# Fitting a minibinder to the edge of a DUF1330 domain

A phenylalanine projects from a helix of the DUF1330 domain-containing protein from Cytophagales, close to the exposed edge of a β-strand. That region was the target site for an 87-residue minibinder. All structures and changes in binding described here were calculated, and none was measured.

Target sequence: MPPTQVYYTLLVYIREGQESIYQDYENKVLPLLPKYKGKLELRLKNSITSPNHPDEIHVVSFPTIADFEAYRNDPKRLSLARLFEASVAKAVLIQGIKVDSESSG

Starting binder: MRLPPYIEYIVLTDSGYVEVYHRFENEWEFASYNAREEDGNIYVKLFDGSELKIKRDGDNYTAYDSNGEELVAKLPDEADDFYYAFL

Here is the predicted structure of the unmutated complex.
Amino acid sequence: MPPTQVYYTLLVYIREGQESIYQDYENKVLPLLPKYKGKLELRLKNSITSPNHPDEIHVVSFPTIADFEAYRNDPKRLSLARLFEASVAKAVLIQGIKVDSESSG
Amino acid sequence: MRLPPYIEYIVLTDSGYVEVYHRFENEWEFASYNAREEDGNIYVKLFDGSELKIKRDGDNYTAYDSNGEELVAKLPDEADDFYYAFL
């Protein structure tokens, strides 16, 4: 169904001591989302530091997978890859769709 | 039927970390691990408790998962395209 948006959930595990580099990376790449019709739906930070849980969780949406791929291939985003590698120890990306949680009850 | 997660490839970085890229259907995983070196072999203990073995023979290397299956191993310049697979 072409009108169904695609959603990407990113679980990020930040390297010890590298929070500021990670924030620098995201502050530079997340503003690129609208250029590709992307939207940052949610950005959560874990209130407790734990090596077994992500430090940040992002949910972003795009109208199509092709829009997401265009965002990932953005030359400015790619030029910042060293900041990602320096700051991120682990990341999990999950592609999905939104299930409406609103109810009239 | 869903396919089980598998290691798509690993990257032997210049900094001494080993990066492991898992793939299955709608999920991609990147993780960077410290490596233990013993008798010229490199060992990486993954978060799930399994262990990878990387054998070095001169300028060549061969990597194996915990079942003895050979893995695709890349140098950093060979892996540049893949790291952009994440946000």

In the starting model, the binder's third strand paired with the target's edge strand, while its C-terminal tail lay against a largely nonpolar patch. Each variant was built on the running best and compared with it. All mutations are in the binder, and target residues are identified as such.

## 1. Ala31Trp/Tyr83His

Ala31, in the third strand, rested against target Lys90, while loop residue Tyr83 had no lasting contact. Predicted binding was weaker. The variant could not be placed reliably, so its contacts are unknown. Tryptophan may have been too bulky for position 31, but the histidine could also have been responsible.

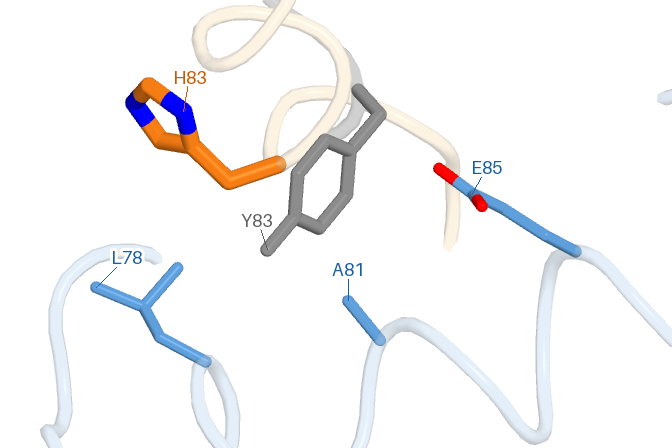
Tyr83His overlaid on the earlier pose near target Leu78, Ala81 and Glu85, with the old side chain gray, the new one orange and target residues blue. Each close-up shows one of several predicted models, with close polar atoms joined by dashes; only those that persist from model to model count as bonds in the text.

## 2. Phe30Ser/Leu87Ile

Phe30, in the third strand, lay among target Phe84, Val88, Ala89 and Lys90, with a backbone hydrogen bond to Ala91. Terminal Leu87 touched target Leu10, Val60, Tyr71 and Leu93. Predicted affinity decreased sharply, and no dependable pose emerged. Serine offers almost none of the ring's nonpolar surface, a plausible cost on top of reshaping the tail.

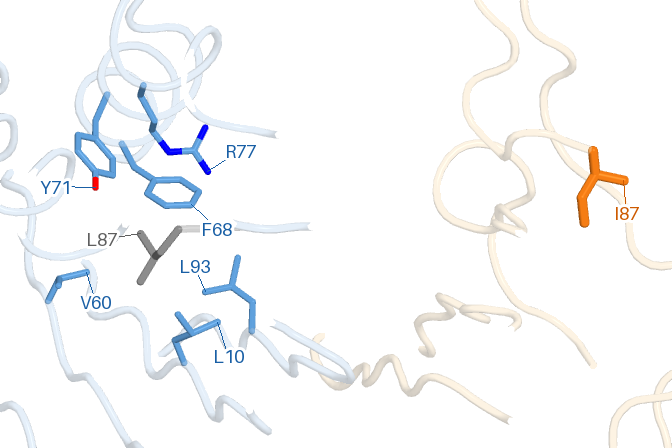
Leu87Ile overlaid on the earlier pose among target Leu10, Val60, Phe68 and Tyr71.

## 3. Tyr17Arg/Glu27Ile

Tyr17, in the second strand, only grazed target Arg15, and Glu27, in the third, lay against target Val92 and Ile94. The pair was predicted to stabilize the complex and became the running best.

Arg17 formed a salt bridge with target Glu85 and leaned against target Arg15 despite their like charges. Ile27 touched target Ile94, a more natural partner for a hydrocarbon than for a carboxylate. Either improvement in chemistry could explain the gain.

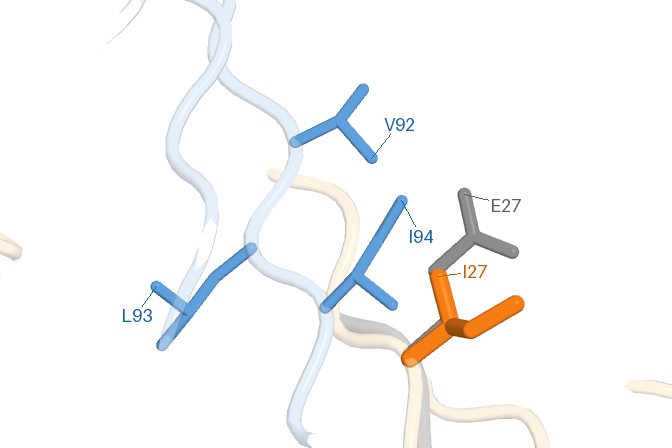
Glu27Ile beside target Val92, Leu93 and Ile94.

## 4. Glu29Asp/Leu87Ile

Glu29, in the third strand, touched target Val92, and Leu87 now sat against target Leu10, Val60 and Tyr71. These mutations were computed to be unfavorable. Asp29 still reached the valine, but Ile87 lost target Val60 and Tyr71, although its backbone bonded to target Tyr25 and Arg77. Isoleucine branches closer to the backbone and probably filled the hollow less well.

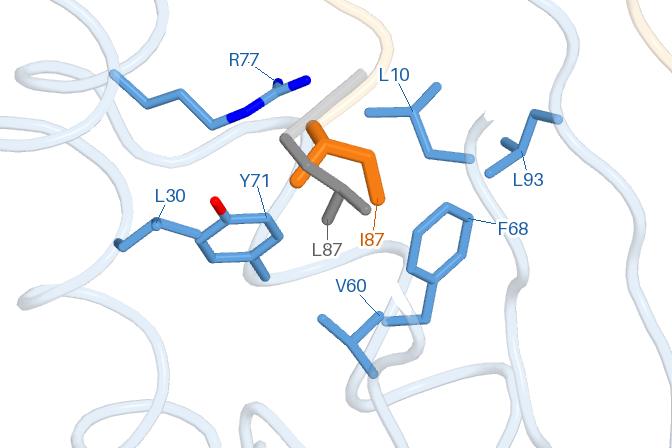
Leu87Ile with target Leu10, Val60, Tyr71 and Arg77.

## 5. Glu19Asp/Asn26Leu

Glu19, in the second strand, sat near the like-charged target Glu85. Asn26, in the loop before the third strand, hydrogen-bonded to the backbone of target Gln95. The variant was predicted to destabilize the complex severely, and its placement was uncertain. Leucine's side chain cannot form hydrogen bonds, which may have loosened this end of the strand pairing, while aspartate retained the negative charge.

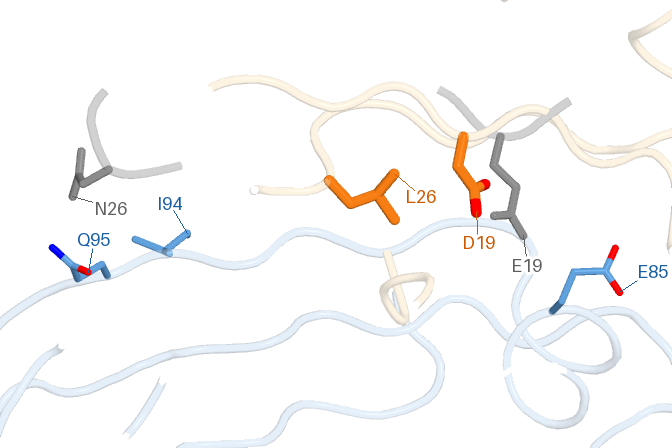
Glu19Asp and Asn26Leu overlaid on the earlier pose near target Glu85, Ile94 and Gln95.

## 6. Glu29Ile/Phe30Val

Glu29 touched target Val92, and Phe30 nestled between target Phe84 and the edge strand. Predicted binding was much weaker, with no trustworthy pose. Both new residues generally suit β-strands, but valine was probably too short to replace the ring.

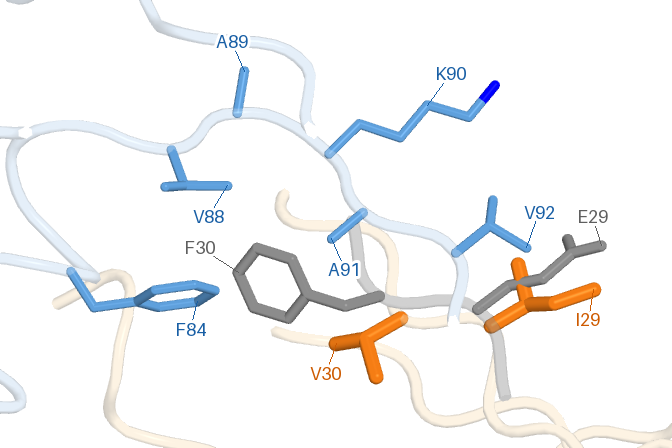
Glu29Ile and Phe30Val overlaid on the earlier pose by target Phe84, Lys90 and Val92.

## 7. Arg17Tyr/Ile27Asp

Arg17 held the salt bridge to target Glu85, and Ile27 covered target Ile94. Predicted affinity fell steeply, and the new contacts could not be trusted. The variant removed the bridging charge and put a carboxylate where hydrocarbon had met hydrocarbon, and both changes may have mattered.

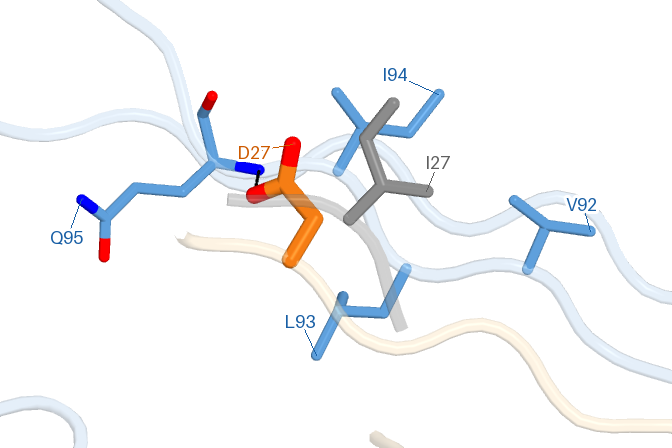
Ile27Asp near target Val92, Ile94 and Gln95.

## 8. Phe47Leu/Phe86Val

Loop residue Phe47 touched target Lys90, while Phe86, in the tail, contacted target Leu10, Phe84, Ala91 and Leu93. The pair was predicted to diminish binding. Leu47 kept its lysine contact, but Val86 merely brushed target Arg77. The vacated nonpolar pocket was the likelier cause.

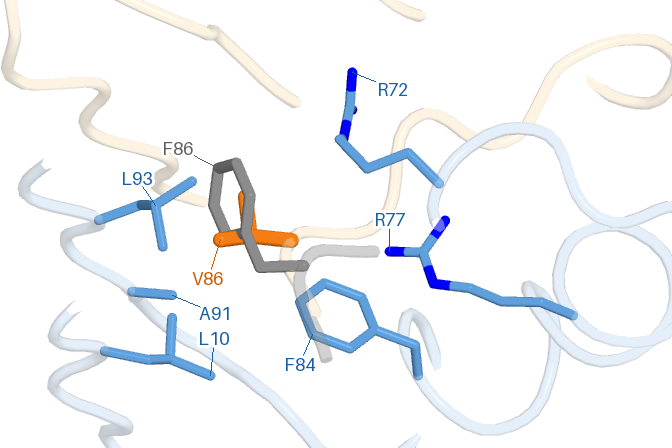
Phe86Val with target Leu10, Arg77, Phe84 and Leu93.

## 9. Asp14Glu/Arg17Tyr

Loop residue Asp14 had no consistent partner, whereas Arg17 engaged target Arg15 and Glu85. Predicted affinity decreased. Glu14 gained a salt bridge to target Arg82, and Tyr17 still touched target Arg15, but the bridge to target Glu85 disappeared, as did a backbone bond from binder Ala85 to target Arg77. The new ion pair apparently did not cover these losses.

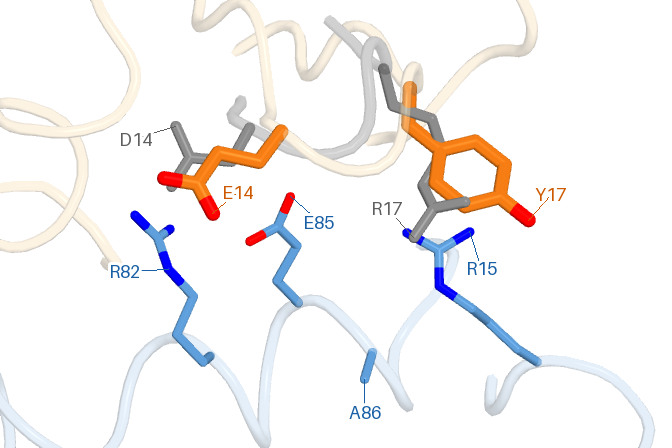
Asp14Glu and Arg17Tyr with target Arg15, Arg82 and Glu85.

## 10. Thr13Val/Tyr84His

Thr13, in the first strand, touched target Glu85, and Tyr84, in the tail, leaned on target Arg72. The variant was predicted to destabilize the complex. Val13 lost its contact, and His84 only skimmed target Arg72 and Arg77. A new hydrogen bond from binder Tyr83 to target Glu85 seemingly fell short of compensating.

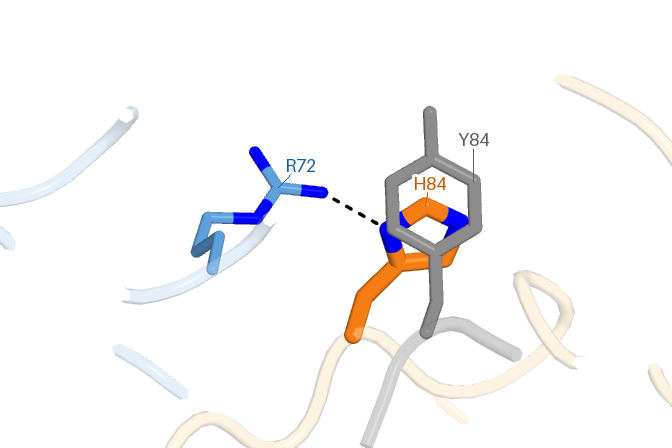
Tyr84His next to target Arg72.

## 11. Phe30Leu/Leu87Tyr

Phe30 adjoined target Phe84 and the edge strand, and Leu87 occupied the hollow by target Leu10, Val60 and Tyr71. The exchange was computed to be highly unfavorable and left the binding arrangement unresolved. Leucine lacks the flat face of a ring, and tyrosine may have been too long or polar for the hollow.

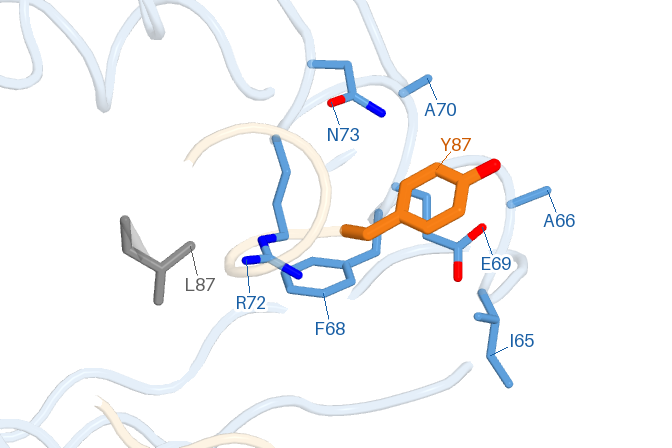
Leu87Tyr overlaid on the earlier pose near target Phe68, Glu69 and Arg72.

## 12. Asn26Asp/Trp28Tyr

Asn26 bonded to target Gln95. Trp28, in the third strand, covered target Leu93 and Gln95 and shared a backbone bond with the leucine. Predicted binding weakened.

The backbone pairing survived, but Asp26 lost the side-chain bond, as expected without an amide donor. The smaller Tyr28 no longer reached target Gln95, and binder Phe86 lost target Ala91 and Leu93. Strand pairing alone seemed insufficient to hold the fit.

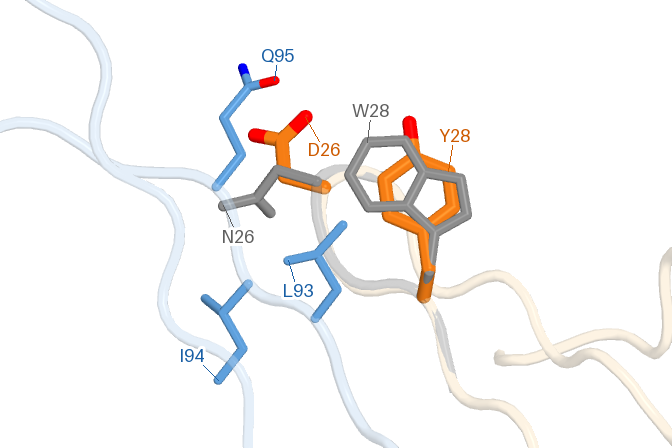
Asn26Asp and Trp28Tyr along target Leu93, Ile94 and Gln95.

## 13. Tyr9Ala/Phe30Tyr

Tyr9, in the first strand, had no regular target contact. Phe30 touched target Phe84 and the stretch from Val88 to Ala91. Together the mutations were predicted to boost binding, and both were carried forward.

Tyr30 kept the backbone bond and all those neighbors except target Ala89. Binder Ser32 gained hydrogen bonds to target Arg15 and Glu85, and binder Glu19 no longer crowded that glutamate. Retaining a ring probably preserved the fit that serine, valine and leucine could not supply, though the gain cannot be assigned to either mutation alone.

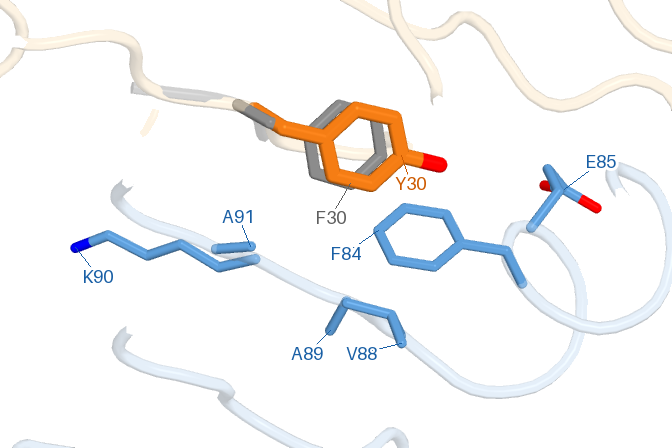
Phe30Tyr among target Phe84, Val88, Lys90 and Ala91.

## 14. Pro76Lys/Phe86Leu

Loop residue Pro76 made no sustained contact, and Phe86 lay against target Leu10, Phe84, Ala91 and Leu93. Predicted affinity was essentially unchanged, so the running best stood. Lys76 found no partner. Leu86 traded target Phe84 for Val92 and added a backbone bond to target Arg72, suggesting that leucine, unlike valine, was long enough for this pocket.

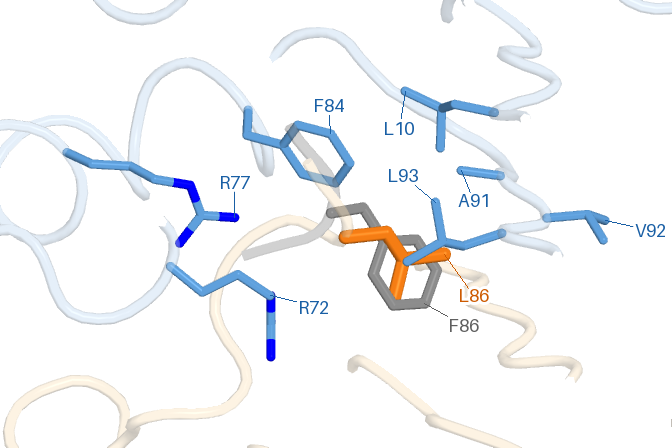
Phe86Leu with target Leu10, Arg72, Phe84 and Val92.

## 15. Ser15Asp/Phe86Leu

Loop residue Ser15 hydrogen-bonded to target Glu85, while Phe86 filled the pocket beside target Leu10. The combination was computed to be unfavorable. Leu86 again fitted, but Asp15 lost the hydrogen bond and only grazed target Arg15. Binder Thr13 and Arg17 also let go of target Glu85. Since the leucine had just been tolerated, repulsion between aspartate and that glutamate was the likelier explanation.

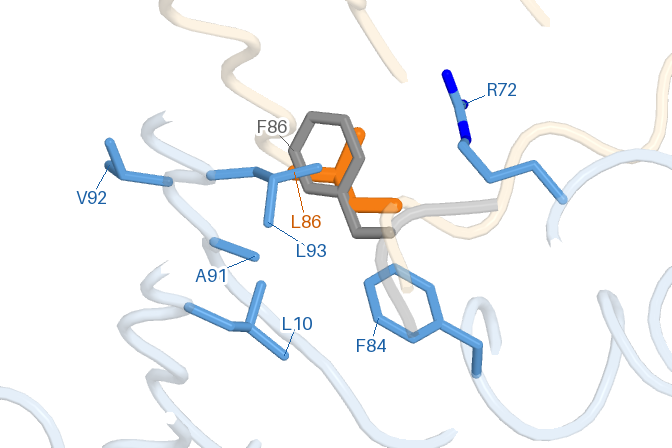
Phe86Leu with target Leu10, Phe84, Ala91 and Leu93.

## 16. Arg17Gln/Ala31Gly

Arg17 paired with target Glu85, and Ala31 lightly touched target Ala89 and Lys90. These mutations were predicted to diminish binding. Neutral Gln17 could not keep the salt bridge, and binder Thr13 and Ser15 also lost target Glu85. Arginine may have organized this polar cluster, although Gly31, with contacts as faint as before, could have loosened the strand.

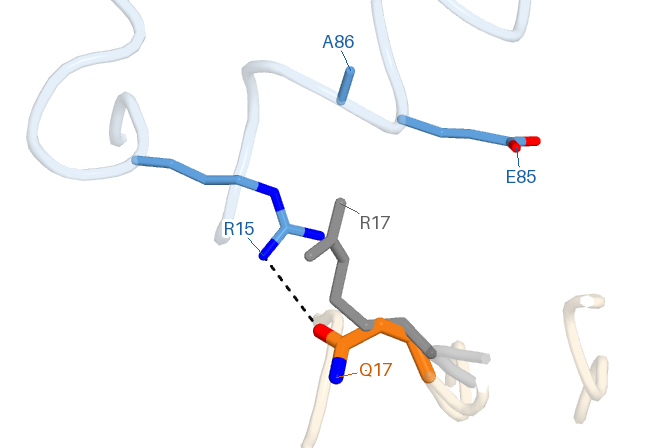
Arg17Gln near target Arg15, Glu85 and Ala86.

## 17. Glu29Gln/Ala85Leu

Glu29 rested on target Val92, and Ala85, in the tail, made glancing contact with target Arg72 and Arg77. Predicted affinity dropped greatly, and no credible pose was found. Leucine may have crowded the tail, but the old contacts do not explain so large a loss. Removing the charge at position 29 may also have contributed.

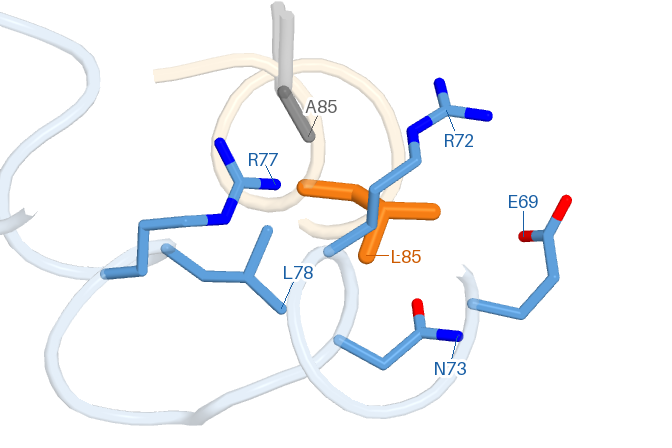
Ala85Leu overlaid on the earlier pose near target Arg72, Asn73 and Arg77.

## 18. Arg17Asp/Tyr84Glu

Arg17 bridged to target Glu85, and Tyr84 now lay against target Leu78 and Ala81. The pair was predicted to destabilize the complex strongly, leaving the pose in doubt. Charge reversal probably turned attraction to the glutamate into repulsion, while the tail gave up an aromatic contact.

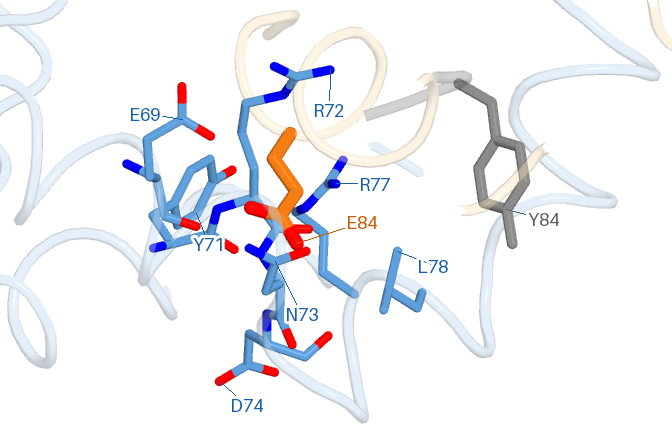
Tyr84Glu overlaid on the earlier pose near target Arg72, Arg77 and Leu78.

## 19. Phe24Ser/Phe86Leu

Phe24, in the second strand, had no persistent target contact, and Phe86 touched target Leu10, Phe84, Ala91 and Leu93. Predicted binding was stronger, and the variant became the running best.

Leu86 contacted target Leu10, Ala91 and Val92, with a backbone bond to target Arg72. Ser24 touched nothing steadily, but binder Trp28 now reached target Tyr8 and Phe68. Phe86Leu had brought no gain with other partners, so Ser24 may have helped indirectly, perhaps by letting the tryptophan settle.

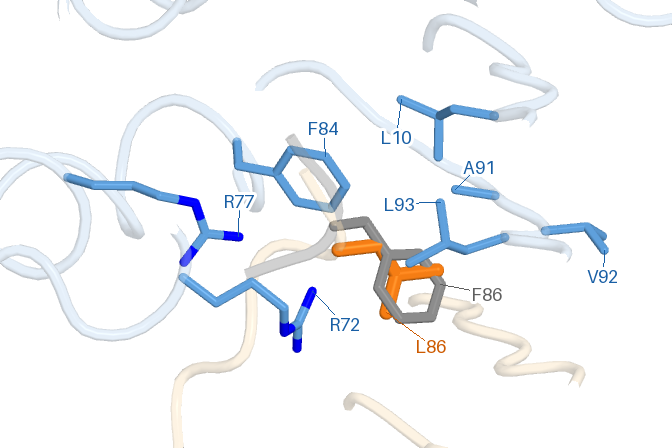
Phe86Leu with target Leu10, Arg72, Ala91 and Val92.

## What this target wants from a binder

Variant 19 was the best overall, carrying Tyr9Ala/Tyr17Arg/Phe24Ser/Glu27Ile/Phe30Tyr/Phe86Leu. Its interface was modelled with confidence, and its predicted binding was much stronger than that of the starting design.

Final binder: MRLPPYIEAIVLTDSGRVEVYHRSENIWEYASYNAREEDGNIYVKLFDGSELKIKRDGDNYTAYDSNGEELVAKLPDEADDFYYALL

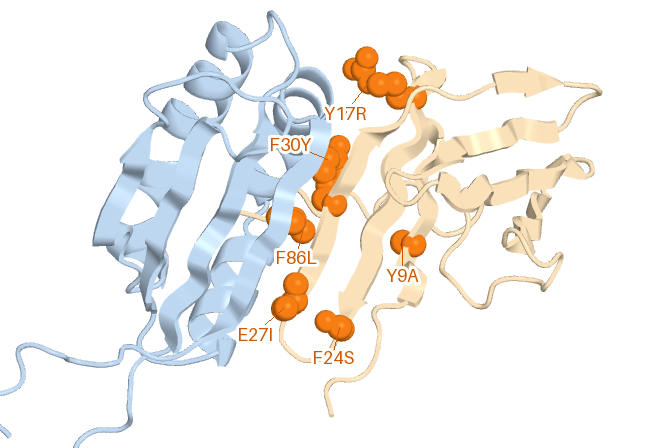
The final complex, with the target pale blue, the binder pale orange and side chains that differ from the start as orange spheres.

Because mutations came in pairs, preferences at single positions remain inferences. The predictions favored a binder strand paired with the target's edge from Ala89 to Gln95, carrying an amide at 26, a nonpolar side chain at 27, tryptophan at 28 and an aromatic ring at 30 beside target Phe84. In the tail, they favored tyrosine at 84, a small residue at 85, leucine or phenylalanine at 86, and leucine at 87 against target Leu10, Val60 and Tyr71. Around target Glu85, they favored arginine at binder position 17, supported by small hydroxyl-bearing residues at 13, 15 and 32.

The changes to avoid, on these predictions, were aspartate at binder positions 15, 17 or 27, loss of the ring at 30, β-branched residues at 86 or 87, and extra bulk at 31, 85 or 87.